Side-chain replacements in a nanobody designed against a DUF4279 domain

Target, a bacterial DUF4279 domain-containing protein: MDTNEGRVYFALDGDDFDPDEVTKFLGIQPTSVMRKGSKVDGKLPKINSWSVSTENVVNEHIDVFEMATEIINILKPKKNLIIQAKERFNVSPRLEVVLWFSVNEEHSTPAIGFEPETVSFLGEIGAFIDIDTYKH

Starting binder, a 117-residue nanobody: QVQLVESGGGLVQAGGSLRLSCAASGILRTFDIMAWYRQDPGKQRALVARIEIDGSTNYDDSVKGRFTISRDNAKNTVHLQMNSLKPEDTAVYYCNADRYGDRWEYWGQGTQVTVSS

Modelled complex:
């Protein structure tokens, strides 16, 4: 890939919850569900995960501030339900940033950061941030 | 996507040698653990050798002294030097890689090793 690529997603992770019950509880259709032990192209999941993601962006200019804001806007109406889901399903909330960096030095590096509103919301629901970076 | 790709398998006479290689593509960070597993005909997949990022190694008793695992952290590659091969070493060999705390581990698609009498 000759350019930057990235996405941001929110996830609820746990050992043995049913992701379909999370969908019903939150009223949010997930982008992806990962089930512990399921065979997925070269991967073996160690946990269950329920997630909502931005589209994957392929662009010289990637803006994590914007992608993270997109995600929290989806989650805000369900803030109290997300907090309840932590105990109800024994899950931990996480915001994930996934970036694939261009090897072309003329391309800008992604803008990585979070608006104050994003940080406040994540703090309120007890979510941590993880950033996975990859190189083309 | 991160992919593990094995190479170096094949047919060899008993007493011979093979060198398996596994390369990871698409990842910037070095794996904490890289390993080789094998699946003998009619059995479950079993650990052959494991190597930590710091170079510490563990071997199954059946291969100690004959097999050597090594890794190149900068290239995210792992190798298995297999010497003094026996017909009992015939199996599909799988590359495995993991990072502590990750939500999944990675597996290659396997490479066949066949040791003839």
């Amino acid at each position: 890939m000759d350019t930057n690529e990235g996405r941001v997603y929110f996830a609820l992770d746990g050992d043995d919850f049913d992701p379909d019950e999370v969908t019903k509880f939150l009223g949010i259709q997930p982008t992806s569900v990962m089930r512990k032990g399921s065979k997925v192209d070269g991967k073996l999941p160690k946990i269950n995960s329920w997630s909502v993601s931005t589209e994957n962006v392929v662009n010289e200019h990637i803006d994590v501030f914007e992608m993270a804001t997109e995600i929290i806007n989806i989650l805000k109406p369900k803030k109290n339900l997300i907090i309840q889901a932590k105990e109800r399903f024994n899950v931990s909330p996480r915001l994930e940033v996934v970036l694939w960096f261009s090897v072309n030095e003329e391309h800008s590096t992604p803008a990585i950061g979070f608006e104050p509103e994003t940080v406040s919301f994540l703090g309120e629901i007890g979510a941590f941030i993880d950033i996975d970076t990859y190189k083309h | 996507q991160v992919q593990l790709v094995e190479s170096g398998g094949g047919l060899v006479q008993a007493g011979g040698s093979l060198r398996l290689s596994c390369a990871a593509s698409g990842i910037l960070r070095t794996f904490d653990i890289m390993a080789w597993y094998r699946q003998d005909p009619g059995k479950q997949r079993a650990l052959v050798a494991r190597i930590e990022i710091d170079g510490s190694t563990n071997y199954d008793d059946s291969v100690k002294g004959r097999f050597t695992i090594s890794r190149d952290n900068a290239k995210n590659t792992v190798h298995l030097q297999m010497n003094s091969l026996k017909p009992e070493d015939t199996a599909v060999y799988y590359c495995n890689a993991d990072r502590y705390g990750d939500r999944w581990e990675y597996w290659g698609q396997g490479t066949q090793v066949t040791v003839s009498s």

The site comprised strand and loop residues, chiefly the target's stretches G42–I47 and D130–K135. In the starting model, the binder's CDR3 ran along the first and its CDR1 lay against the second. Numbering is sequential along each chain and follows no antibody scheme. All structures and binding effects here were inferred by computation, not observed. Each trial made replacements in the binder that had fared best so far, called the working design.

Trial 1. The D98V variant, altered in CDR3, was predicted to show weaker binding than the working design. D98 had formed a salt bridge with target K46, and the variant could not be placed reliably on the target. Valine cannot balance a lysine's charge, which probably explained the loss.

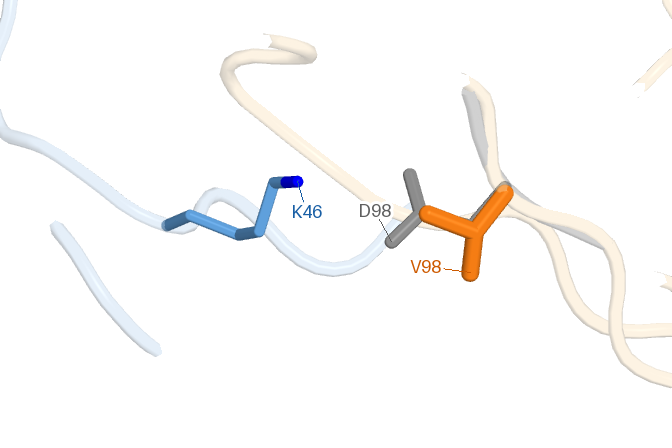
D98V laid onto the earlier design's pose, with the old side chain in gray, the new one in orange and target K46 in blue. These views use one predicted model apiece and draw its polar contacts as dashes; the description keeps to bonds found in a majority of the models.

Trial 2. R103Y and W104E, both in CDR3, together made predicted binding weaker. R103 had formed salt bridges with target E96, D130 and D132, while W104 had rested against target M34 and K43. No dependable pose emerged. Losing either the positive charge or the broad aromatic surface could have been responsible.

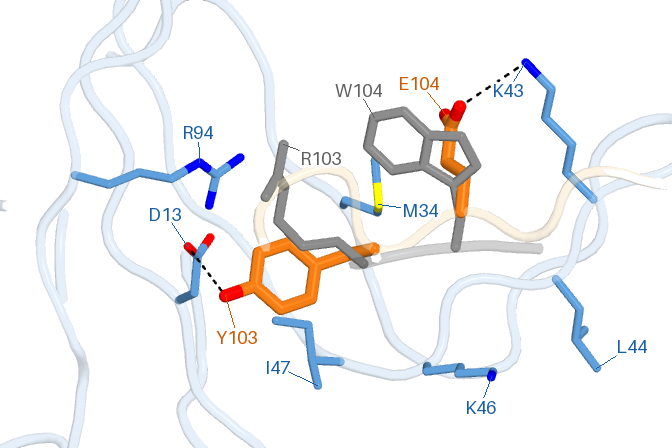
R103Y and W104E, with target D13, M34, K43, L44, K46, I47 and R94.

Trial 3. The binder bearing Y106W in CDR3 was predicted to engage the target more tightly than the working design did. Tryptophan lay against target K43, as tyrosine had, and its larger ring may have covered more of the lysine's hydrocarbon stem. In CDR1, binder G26 also gained a backbone hydrogen bond with target K135. Y106W was carried forward.

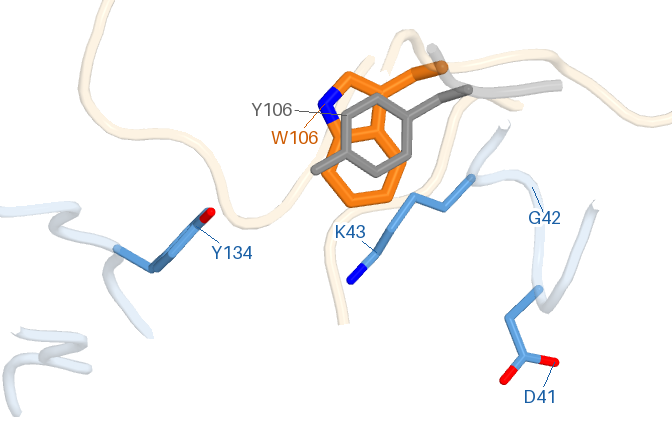
Y106W, with target D41, G42, K43 and Y134.

Trial 4. The variant combining G26L, D98Y, R103T and W104L was expected to show far weaker binding, and its placement was uncertain. The replacements removed the charges that had paired with target K46, E96 and D130, shrank the side chain against target M34 and K43, and added bulk where glycine had bonded to target K135. Their separate effects could not be distinguished.

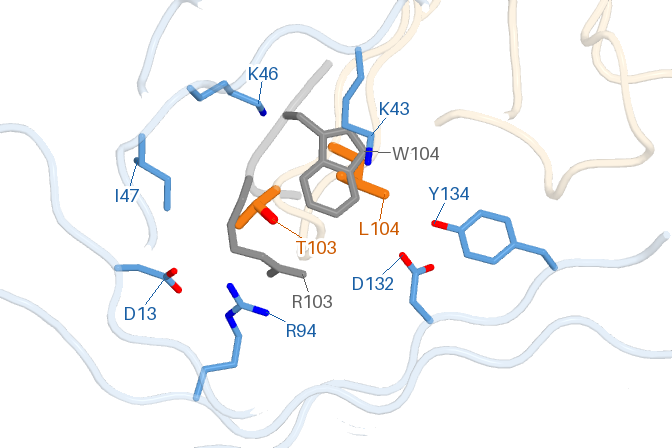
R103T and W104L laid onto the earlier pose, with target D13, K43, K46, I47, R94, D132 and Y134.

Trial 5. G26V and L28M in CDR1, with D98E and E105V in CDR3, made predicted binding stronger. V26 gained a hydrophobic contact with target W100, and the backbone bond to target K135 passed to binder I27, which now lay against K135 instead of Y134. M28 touched only target Y134, whereas leucine had also reached F101, T133 and K135. The longer E98 preserved the salt bridge with target K46, and V105 kept the backbone bond and packing with target L44 while also touching K46. None could be credited alone, and all four entered the working design.

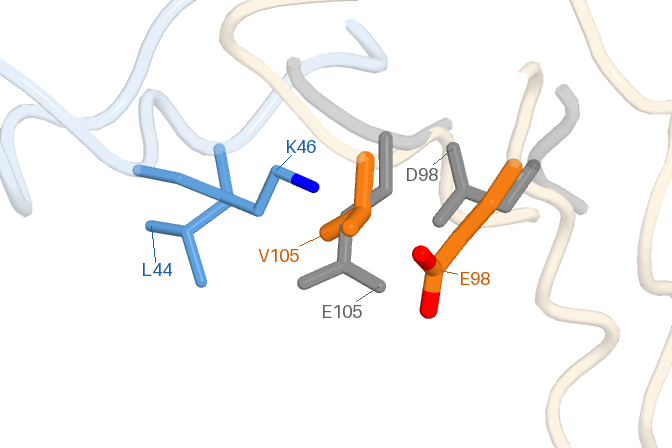
E105V and D98E, with target L44 and K46.

Trial 6. The binder bearing W106R was predicted to engage the target far less tightly, and it had no well-defined pose. Arginine put a positive charge where an aromatic ring had lain against target K43, so repulsion and lost packing were both plausible causes.

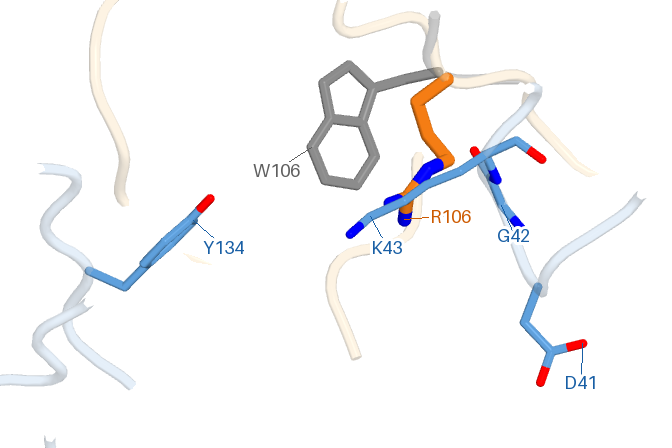
W106R laid onto the earlier pose, with target D41, G42, K43 and Y134.

Trial 7. The variant carrying V26I and W106R was expected to show far weaker binding, again without a reliable pose. Isoleucine modestly enlarged the side chain that had met target W100. Since W106R alone had been similarly damaging, little could be concluded about V26I beyond its failure to compensate.

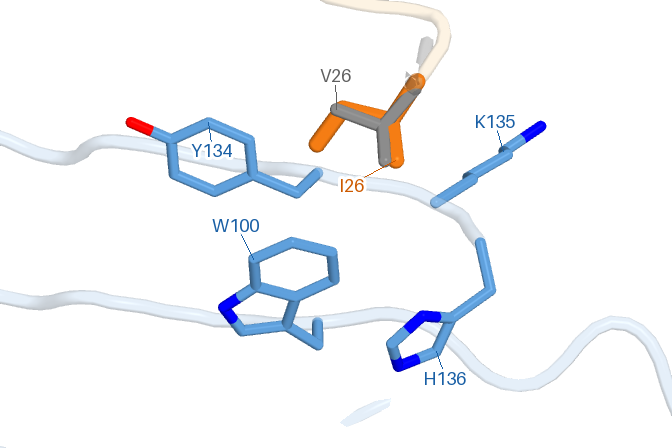
V26I laid onto the earlier pose, with target W100, Y134, K135 and H136.

Trial 8. V26S, I27P, R99K and R103K made predicted binding far weaker, leaving the binder's position unresolved. In CDR1, serine offered less hydrophobic surface to target W100, and proline constrained the backbone that had bonded to target K135. In CDR3, R99 had by now paired with target D132, and R103 with target E96. Lysine kept their charge but lacked arginine's flat, hydrogen-bonding guanidinium group. Any of these differences could have contributed.

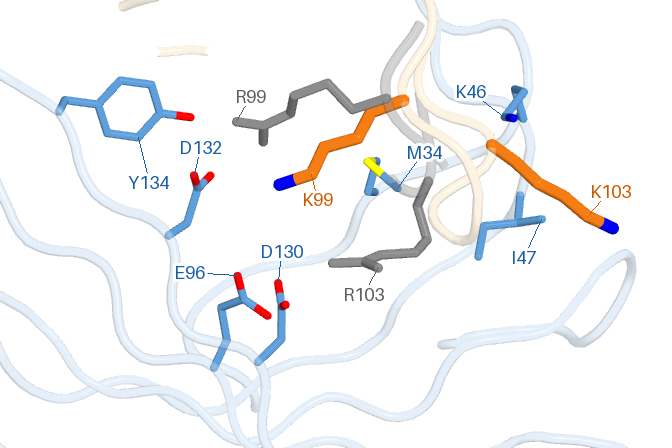
R103K and R99K laid onto the earlier pose, with target M34, K46, I47, E96, D130, D132 and Y134.

Trial 9. The binder bearing W104L alone was predicted to engage the target far less tightly, and no convincing complex was obtained. Leucine is also hydrophobic, so the result suggested that spanning target M34 and K43 depended on the breadth and flatness of the tryptophan ring.

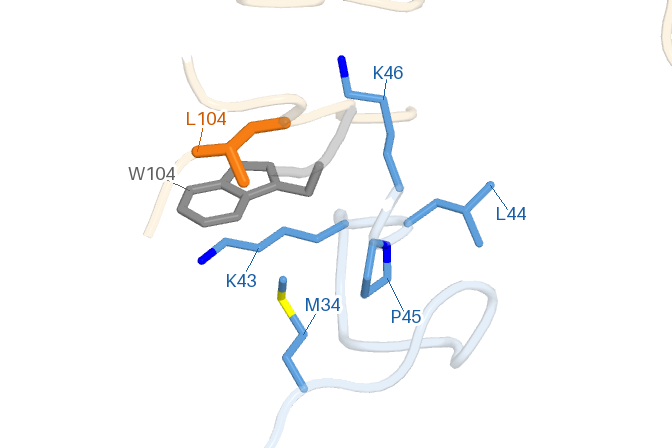
W104L laid onto the earlier pose, with target M34, K43, L44, P45 and K46.

Trial 10. The variant with R99F, R103Y, W104Y and V105E was expected to show far weaker binding. Aromatic rings displaced the arginines that had paired with target D132 and E96, a smaller ring replaced the tryptophan beside target M34, and glutamate returned beside target L44. With no trustworthy pose, the loss could not be traced to any one replacement.

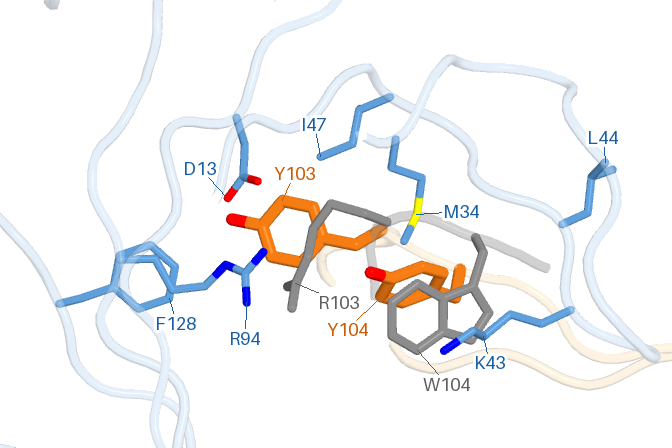
R103Y and W104Y, with target D13, M34, K43, L44, I47, R94 and F128.

Trial 11. I27P made predicted binding far weaker and the pose uncertain. I27 had met target K135 through both side-chain packing and a backbone hydrogen bond. Proline lacks an amide hydrogen and restricts backbone geometry, so it probably disrupted that pairing. This replacement alone could have accounted for the result of trial 8.

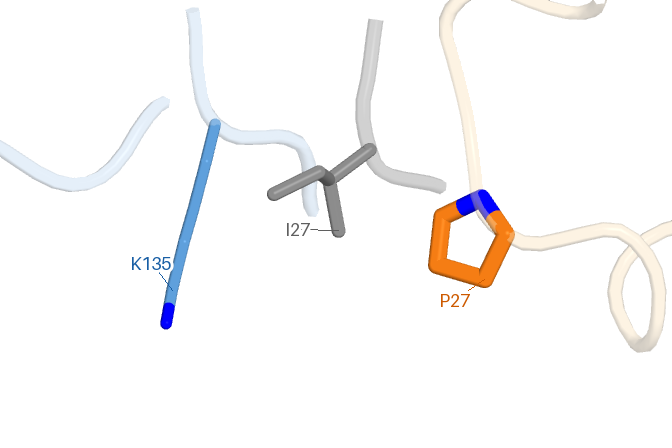
I27P laid onto the earlier pose, with target K135.

Trial 12. The binder bearing R103W and W104S was predicted to engage the target far less tightly, and it could not be positioned with confidence. Tryptophan brought a bulky, uncharged ring to the position beside target D13, I47 and R94. Serine could hardly cover target M34 and K43, which, given trial 9, may have been cause enough.

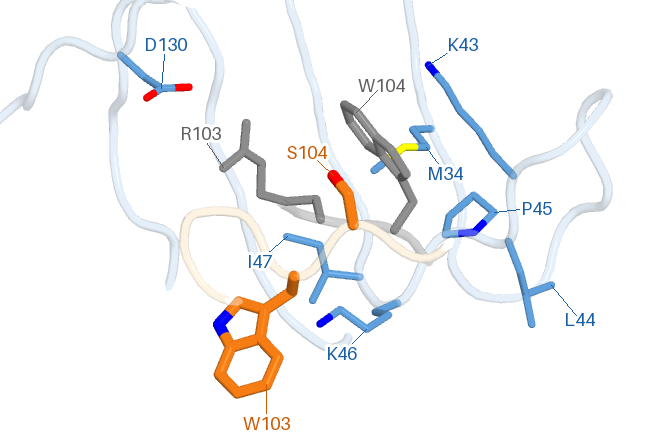
R103W and W104S laid onto the earlier pose, with target M34, K43, L44, P45, K46, I47 and D130.

Trial 13. The R99Y variant was expected to show far weaker binding. The salt bridge with target D132 disappeared, and tyrosine found no lasting contact of its own. Binder W104 gained a contact with target P45, but this evidently did not compensate. The result suggested that position 99 served the interface through charge pairing.

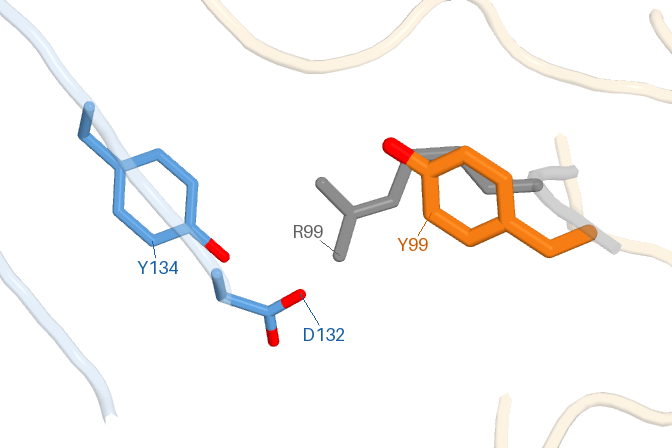
R99Y, with target D132 and Y134.

Trial 14. R103I and V105E together made predicted binding stronger. I103 retained the packing against target D13 and I47 and the backbone bond with target K46. It gave up the salt bridge with target E96 but also ended the close approach of like charges at target R94. E105, the starting residue restored, kept its contacts with target L44 but lost valine's contact with K46. Meanwhile, binder R29 formed salt bridges with target D130 and D132 and a hydrogen bond to the backbone of target I131. Removing R103 may have relieved repulsion and left more room for R29 at this acidic patch, although neither replacement was tested alone. Both were carried forward.

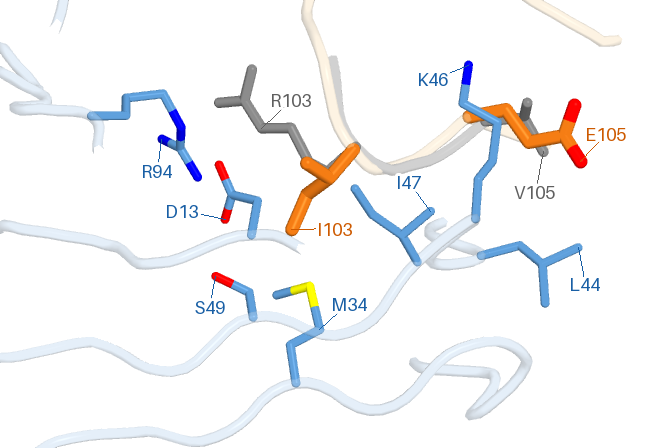
R103I and V105E, with target D13, M34, L44, K46, I47, S49 and R94.

Trial 15. The binder bearing I27Y and W104Y was predicted to engage the target less tightly than the working design did. Y27 preserved both the backbone bond and the packing with target K135. Y104 still met target K43 but no longer reached M34, and binder R29 lost its bond to target I131. The smaller ring at position 104 was a plausible cause, though I27Y may have contributed.

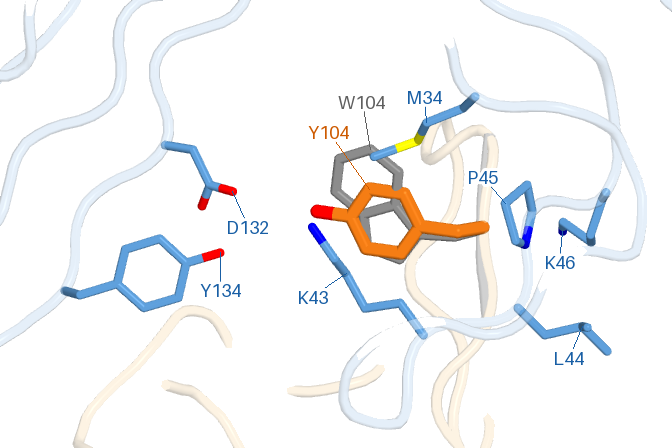
W104Y, with target M34, K43, L44, P45, K46, D132 and Y134.

The best design overall was that of trial 14, which differed from the start by G26V, L28M, D98E, R103I and Y106W. It was predicted to bind far more strongly than the starting nanobody, although its modelled interface was only moderately confident.

Final binder: QVQLVESGGGLVQAGGSLRLSCAASVIMRTFDIMAWYRQDPGKQRALVARIEIDGSTNYDDSVKGRFTISRDNAKNTVHLQMNSLKPEDTAVYYCNAERYGDIWEWWGQGTQVTVSS

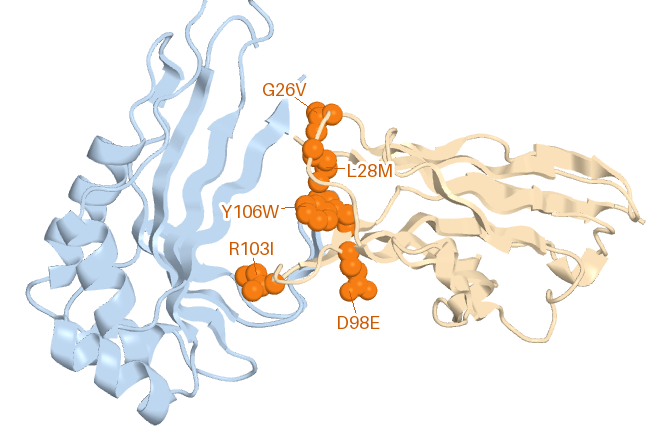
The whole final complex, with the target in pale blue, the binder in pale orange and the side chains that differ from the start as orange spheres.

The predictions favored a binder that paired its backbone with both stretches of the site: binder positions 103, 105 and 107 with target K46, L44 and G42, and position 27 with target K135. They favored tryptophan at 104 across target M34 and K43, and another at 106 against K43. The preferred charges were an acidic residue at 98 for target K46, arginine at 99 for target D132, and arginine at 29 for target D130 and D132.

With less certainty, because they arrived alongside other replacements, the predictions favored valine at 26 against target W100 and isoleucine at 103 against target I47. Position 105 accommodated either valine or glutamate, and 28 either leucine or methionine. The changes to avoid, by these predictions, were proline at 27, arginine at 106, a smaller side chain at 104, and loss of the charge at 98 or 99.